The target was Cmr5, a bacterial protein associated with type III-B CRISPR systems: MQTQDQKRAKDAYDKVKELSPDRQSKFKTLALKFPSMVLQCGVLQGLAFQQKENKGIFSELDDWLCNKSDLAWGGIQRKNIVDRLCDKKMDISRYRLITREAVAYGTWLKRAAEVLLREVRTEN

The starting binder was a nanobody of 116 residues: EVQLVESGGGLVQAGGSLRLSCAASGSILSDDIIGWYRQAPGKQRVVVASIIIGGLTYYSNSVKGRFTISRDNAKNTVYLQMNSLKPEDTAVYYCWLLRQGSGDYWGQGTQVTVSS

Modelled complex:
Amino acid sequence: MQTQDQKRAKDAYDKVKELSPDRQSKFKTLALKFPSMVLQCGVLQGLAFQQKENKGIFSELDDWLCNKSDLAWGGIQRKNIVDRLCDKKMDISRYRLITREAVAYGTWLKRAAEVLLREVRTEN
Amino acid sequence: EVQLVESGGGLVQAGGSLRLSCAASGSILSDDIIGWYRQAPGKQRVVVASIIIGGLTYYSNSVKGRFTISRDNAKNTVYLQMNSLKPEDTAVYYCWLLRQGSGDYWGQGTQVTVSS
Repeated sequence: MQTQDQKRAKDAYDKVKELSPDRQSKFKTLALKFPSMVLQCGVLQGLAFQQKENKGIFSELDDWLCNKSDLAWGGIQRKNIVDRLCDKKMDISRYRLITREAVAYGTWLKRAAEVLLREVRTEN
Repeated sequence: EVQLVESGGGLVQAGGSLRLSCAASGSILSDDIIGWYRQAPGKQRVVVASIIIGGLTYYSNSVKGRFTISRDNAKNTVYLQMNSLKPEDTAVYYCWLLRQGSGDYWGQGTQVTVSS
């Protein structure tokens, strides 16, 4: 039996291990910044920023939050995570759960990048 | 603060085995990532194996099935069992630990040389 944190860690390591070379530098740069970005600016702003970054980390964040986490998504399927956060039915309790999950998973993406992409140079 | 000391390196013929040990001076925390990197001559340092939260392990593709990482919490020691060694495994092997909030810690390295 795996804890939720073990599932986050495994998914993050699997995704980072499989990154194509042309994604590695930008991925590392954005993964290292994401948890603090959420803490400073909020989860919607953090994810929206990541959504705009081609070859960044958004697809991995979106996949985990929408498809692989234990978050419940009644009635808001078939949308990316940013669109789900902007839905009229979004409430503060769910927003807080999503924030906790984004930080928890994002922290494992950061740690996986620190381990697997150590010698990769970061970008601006 | 953690100090890491590697041992068990040496010269071995291809097909042979070695067991590396890494003794930690302080406690290894449950959310620490600990493992092994190696650096071959003229190449970048790369991850070989790591132990992640809850005993979850990761191996690079080049060593999967041949190397096994394990830990002994009572001794604050991490091991790398290296089987079916190849000349390509020749490198300096570093014990390494990543701690949330503190960054990483490195051992001084132990040489492994695999002869044909």

The site was largely helical. One stretch of the target ran from Asp5 to Lys17 and included Tyr13; another presented the hydrophobic Trp108, Val115 and Leu116 among the charged Arg111, Glu114 and Arg118. The nanobody met this surface with all three complementarity-determining loops (CDRs) and part of its framework. Residues are numbered sequentially along each chain, not by an antibody scheme.

Each mutant was made from, and compared with, the best design so far, called the baseline. All structures and changes in binding were computed, and none was measured.

## Mutant 1: I53S

I53S was predicted to be strongly detrimental to binding relative to the baseline. Ile53, in CDR2, had rested against Asp5, Gln6 and Trp108 of the target. The serine mutant could not be placed reliably, perhaps because a small polar side chain left too much of that patch uncovered.

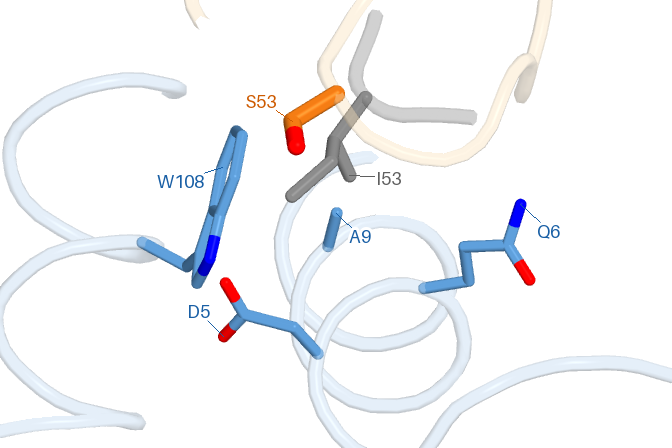
I53S laid onto the baseline pose, with the old side chain in gray, the new in orange, and target Asp5, Gln6, Ala9 and Trp108 in blue. Only one of the repeated predictions is pictured each time, with dashes for its possible hydrogen bonds; only those that persist from model to model count as bonds in the text.

## Mutant 2: Y58L

Predicted binding strength for Y58L was far lower than for the baseline. Tyr58 of CDR2 had lain against the target's Tyr13 and Lys17, and leucine gave no dependable complex. Its branched shape may have been a poor substitute for a flat ring.

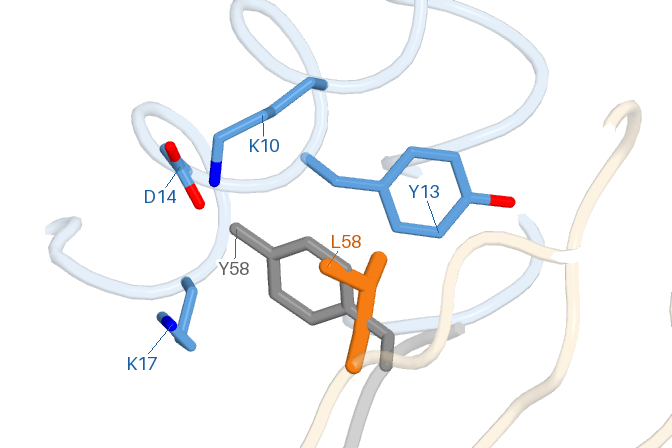
Y58L beside target Lys10, Tyr13, Asp14 and Lys17.

## Mutant 3: I33F

With I33F, the baseline was expected to remain much the better binder. Ile33 of CDR1 had fitted against target Arg111 and Val115. The mutant's position was uncertain, so crowding by the larger ring was only a possible explanation.

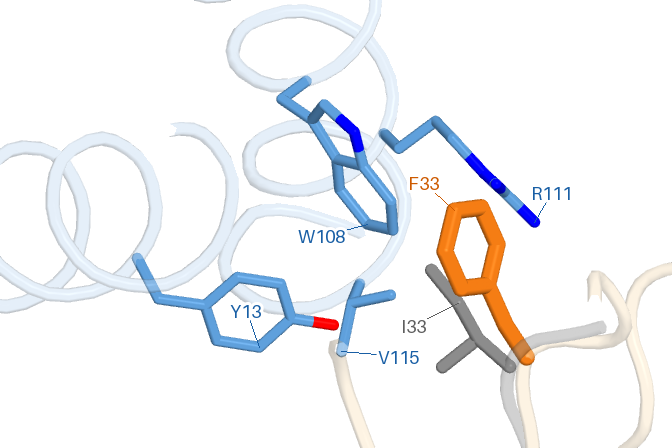
I33F laid onto the baseline pose, near target Trp108, Arg111 and Val115.

## Mutant 4: L56E

The binder was modified through L56E, and its computed affinity fell sharply. Leu56 of CDR2 had touched target Ala9 and Lys10. Although glutamate could in principle pair with that lysine, no convincing complex emerged, which suggested that nonpolar contact mattered more here.

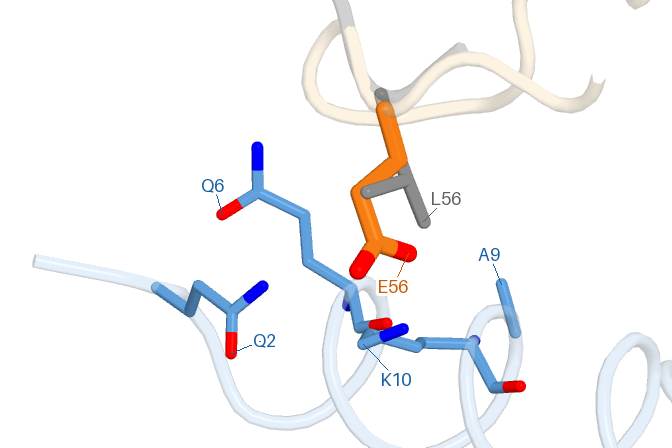
L56E laid onto the baseline pose, near target Gln6, Ala9 and Lys10.

## Mutant 5: Y58R

Taken on its own, Y58R appeared in the prediction to disfavor binding heavily. No trustworthy arrangement replaced the tyrosine's contacts with target Tyr13 and Lys17. Arginine would have brought a positive charge toward that lysine, a plausible source of repulsion.

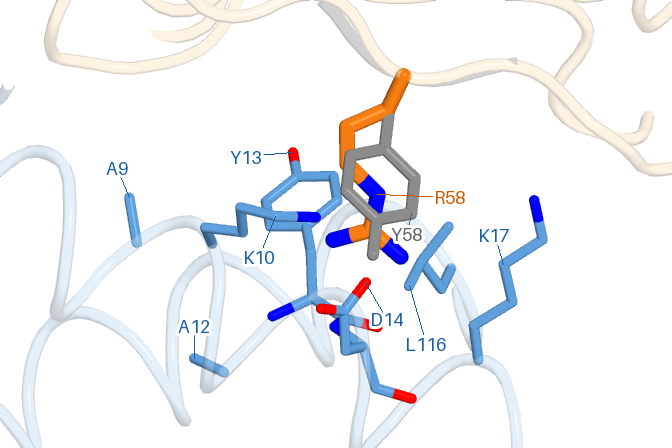
Y58R laid onto the baseline pose, near target Tyr13, Asp14 and Lys17.

## Mutant 6: I52Y

In the case of I52Y, predicted binding suffered greatly. Ile52 of CDR2 had contacted the aromatic Tyr13 and Trp108 of the target. The mutant had no well-defined binding mode; the shape of the ring, or the cost of burying its hydroxyl, may have been responsible.

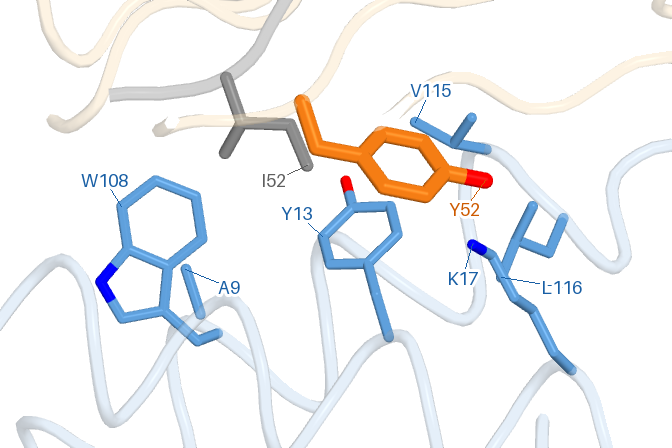
I52Y among target Tyr13, Trp108, Val115 and Leu116.

## Mutant 7: Y58M

Y58M was predicted to be roughly neutral for binding and was not kept. Methionine held the contact with target Tyr13 but not Lys17, while binder Ile52 parted from target Trp108 and binder Leu56 from target Ala9. Its flexible, unbranched chain perhaps adapted better than leucine had.

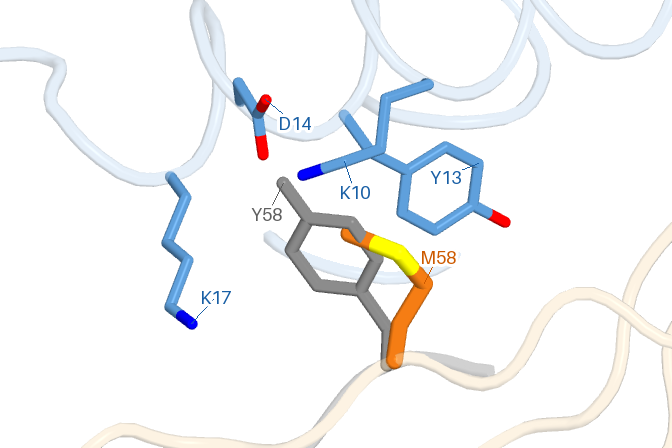
Y58M beside target Lys10, Tyr13, Asp14 and Lys17.

## Mutant 8: D104S

Computed binding strength for D104S was lower than for the baseline. Asp104 of CDR3 had formed a salt bridge with target Arg118. The mutant's geometry was unresolved, but a neutral serine could not have supplied that charge pairing, which probably accounted for the decline.

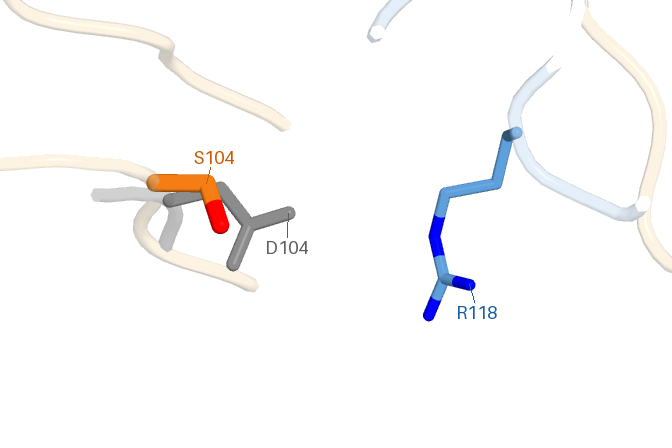
D104S beside target Arg118.

## Mutant 9: W96F+D104E

With W96F+D104E, the baseline was predicted to be outperformed, and both CDR3 replacements were carried forward. Trp96 had touched target Val115 and Arg118, whereas Phe96 touched only Val115. Glu104 preserved the salt bridge to Arg118 with a longer side chain. Elsewhere, binder Leu98 gained a backbone hydrogen bond to target Arg111, and binder Leu56 lost contact with target Ala9. This mutant alone could not show which replacement helped.

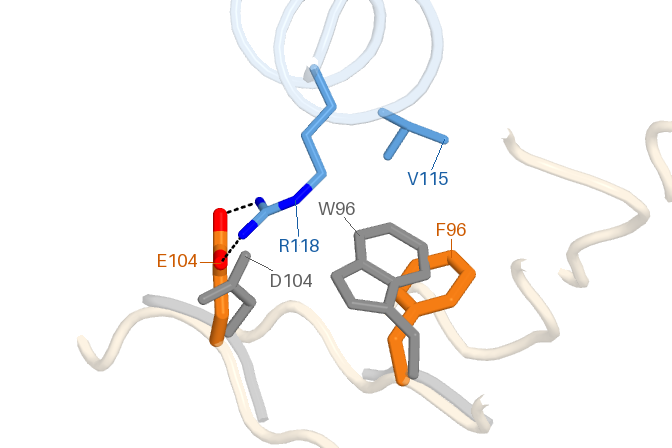
W96F+D104E beside target Val115 and Arg118.

## Mutant 10: I53L

The binder was modified through I53L, and its predicted affinity held about steady, so Ile53 stayed. Leucine reached the same target residues, Asp5, Gln6 and Trp108, although the backbone hydrogen bond from binder Gly54 to Gln6 disappeared. Set beside the serine result, this suggested that hydrophobic bulk counted for more than exact branching.

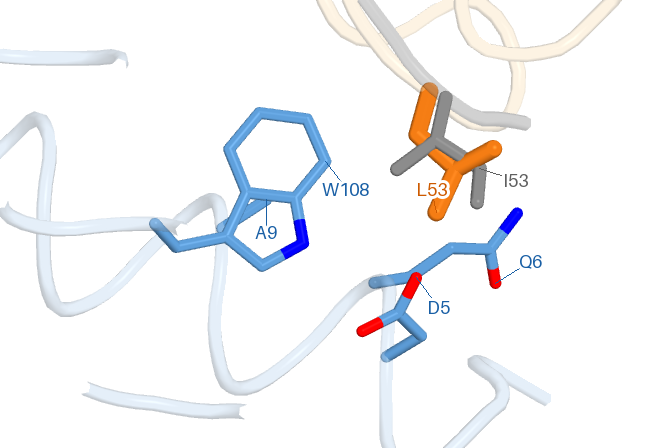
I53L among target Asp5, Gln6, Ala9 and Trp108.

## Mutant 11: L98P

By itself, L98P was computed to disfavor binding strongly. Leu98 of CDR3 had leaned on target Glu114 and made a backbone hydrogen bond to Arg111. Proline, which lacks an amide hydrogen and restricts the backbone, may have distorted the loop; no reliable complex was obtained.

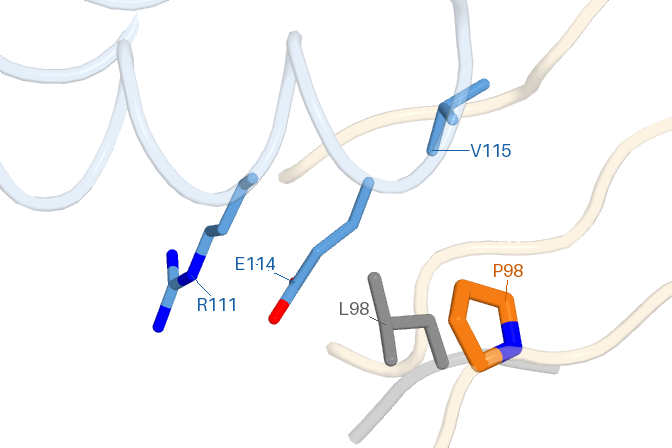
L98P near target Arg111, Glu114 and Val115.

## Mutant 12: Y58D

As for Y58D, predicted binding improved, and the mutant became the baseline. Tyr58 had by then been touching target Tyr13, Lys17 and Leu116. Aspartate gave up Leu116, kept the other contacts and added a salt bridge to Lys17, which also gained a hydrogen bond with the backbone of binder Tyr59. Complementary charge apparently more than repaid the loss of the ring.

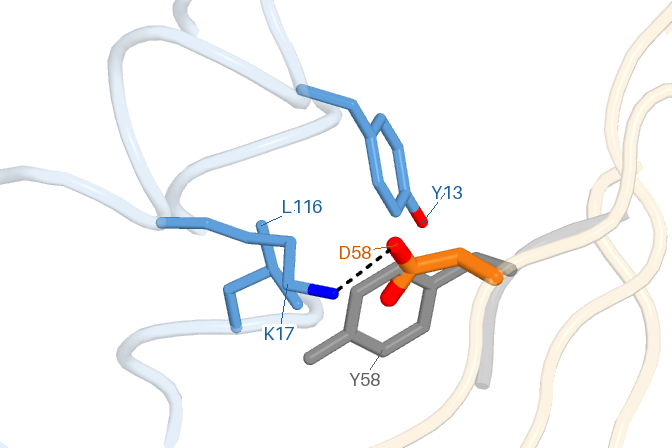
Y58D beside target Tyr13, Lys17 and Leu116.

## Mutant 13: I52W

I52W was predicted to be beneficial relative to the baseline and was retained. Where isoleucine had met target Tyr13 and Trp108, tryptophan also reached Ala112, Val115 and Leu116. Target Tyr13 gained a contact with binder Leu56 and a hydrogen bond with binder Asp58, and binder Asp31 settled against Trp108. Binder Val47 left Val115, and Asp58 lost its packing against Lys17 but kept the salt bridge.

The broad indole probably filled the hydrophobic surface more completely. Size alone did not explain the contrast with tyrosine, which had also been tried on an earlier baseline.

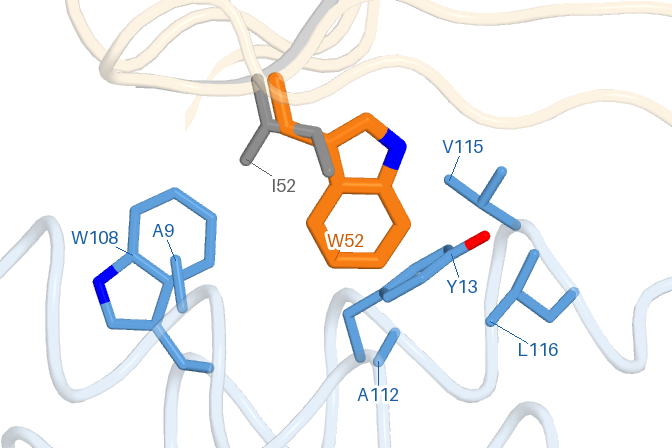
I52W among target Tyr13, Trp108, Ala112, Val115 and Leu116.

## Mutant 14: E104D

Modelled binding strength for E104D was far below that of the baseline. Both acids formed the salt bridge with target Arg118, so the contacts did not explain the difference. Glutamate's extra reach may have allowed a less strained pairing in this background.

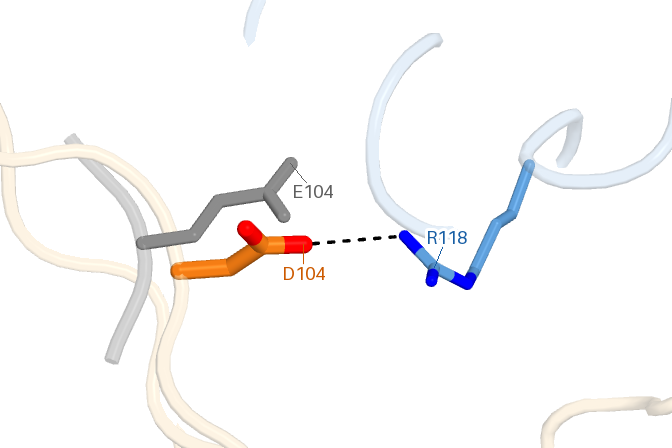
E104D beside target Arg118.

## Mutant 15: L56S

With L56S, the baseline was expected to be the better binder by a wide margin. Leu56 had been covering target Lys10 and Tyr13, and the serine mutant found no credible placement. As with glutamate, the loss of nonpolar surface was a likely cause.

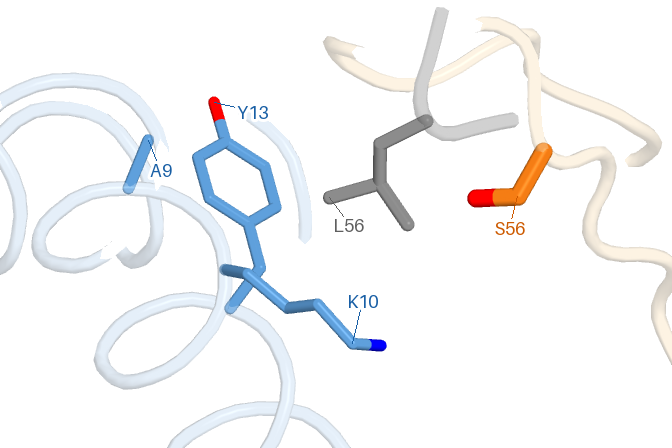
L56S near target Ala9, Lys10 and Tyr13.

## Mutant 16: I33T

The binder was altered through I33T, and its predicted affinity fell steeply. Ile33 had nestled against target Trp108, Arg111 and Val115; threonine offered only a hydrogen bond to Arg111. Binder Trp52 exchanged target Leu116 for Arg111, and binder Leu98 lost target Glu114. The polar bond seemingly could not compensate for the lost packing.

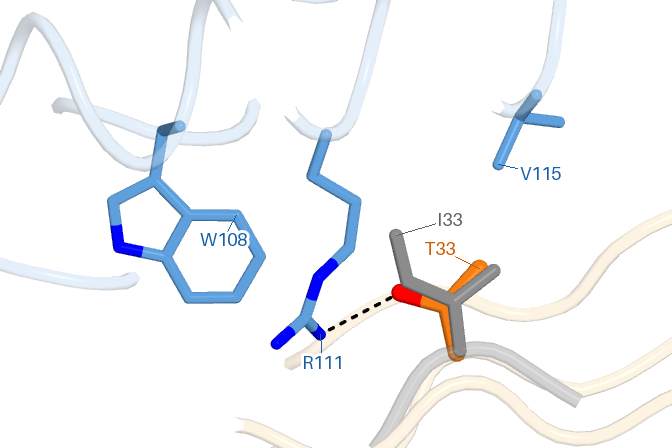
I33T near target Trp108, Arg111 and Val115.

## Mutant 17: L98N

Taken alone, L98N appeared in the prediction to favor binding, and it entered the baseline. Leucine had lain against target Arg111 and Glu114. Asparagine kept the backbone bond to Arg111, added hydrogen bonds to both residues and touched Val115. An amide probably suited these charged neighbors better, even though binder Glu104 now sat near the like charge of Glu114.

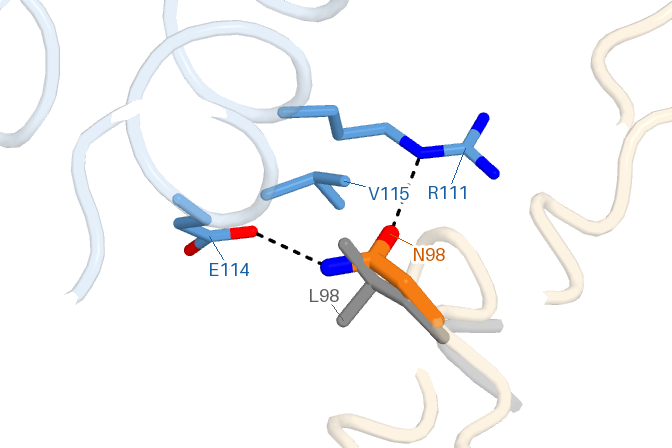
L98N near target Arg111, Glu114 and Val115.

## Mutant 18: D58Q

In the case of D58Q, computed binding suffered severely. Asp58 had touched and hydrogen-bonded to target Tyr13 while pairing with Lys17. Glutamine, longer and uncharged, left the complex poorly defined, plausibly because it had neither that salt bridge nor the nonpolar surface of tyrosine or methionine.

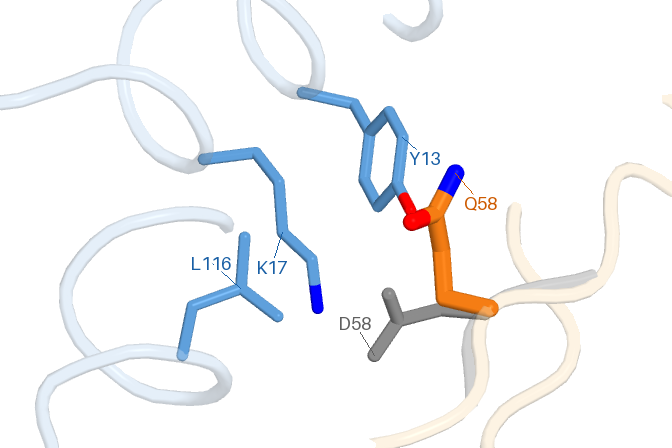
D58Q laid onto the baseline pose, near target Tyr13, Lys17 and Leu116.

## Mutant 19: F96W

F96W was predicted to be about neutral, and Phe96 remained. Either ring contacted target Val115. With tryptophan, Val115 lost its contact with binder Ile33 and its backbone hydrogen bond with binder Tyr37, and binder Asn98 lost its bond to target Glu114, without evident net cost. Together with E104D, this pointed to Glu104 as the more important half of the earlier pair, at least on these later baselines.

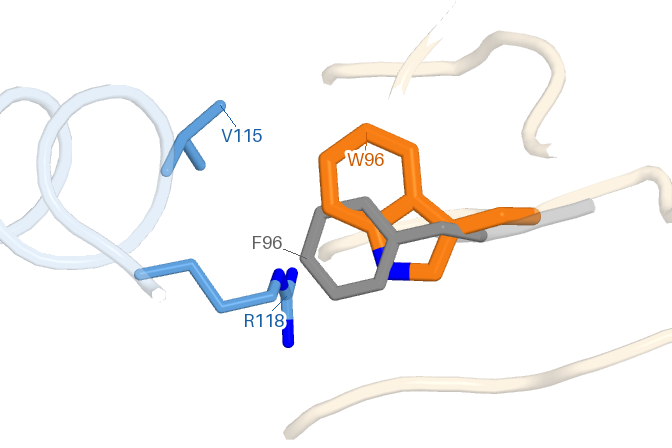
F96W beside target Val115 and Arg118.

## The resulting design

The best design carried I52W+Y58D+W96F+L98N+D104E. It was predicted to bind far better than the starting nanobody, through a confidently modelled interface.

Its sequence was: EVQLVESGGGLVQAGGSLRLSCAASGSILSDDIIGWYRQAPGKQRVVVASIWIGGLTDYSNSVKGRFTISRDNAKNTVYLQMNSLKPEDTAVYYCFLNRQGSGEYWGQGTQVTVSS

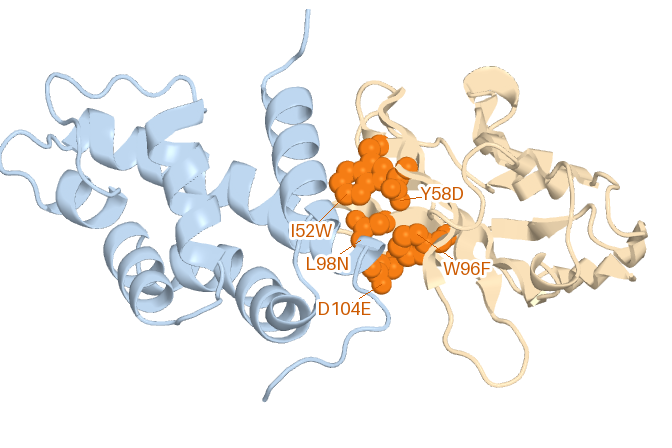
The whole final complex, with the target in pale blue, the binder in pale orange and the side chains that differ from the start as orange spheres.

The predictions favored a hydrophobic center on the binder: tryptophan at 52 spanning target Tyr13, Trp108 and Val115, supported by isoleucine at 33, isoleucine or leucine at 53, leucine at 56, and phenylalanine or tryptophan at 96. Around it they favored polar partners for the target's charges, with Asp58 facing Lys17, Asn98 bridging Arg111 and Glu114, and Glu104 reaching Arg118. The framework's Tyr37 and Trp106 also met Arg118 but were never varied.

The predictions argued against the polar replacements tried at binder positions 33, 53 and 56, and against proline at 98 or a shorter or uncharged side chain at 104. Leucine, arginine and glutamine were all disfavored at 58. Aromatic bulk apparently had to match the local shape, since phenylalanine at 33 and tyrosine at 52 were both predicted to weaken binding greatly.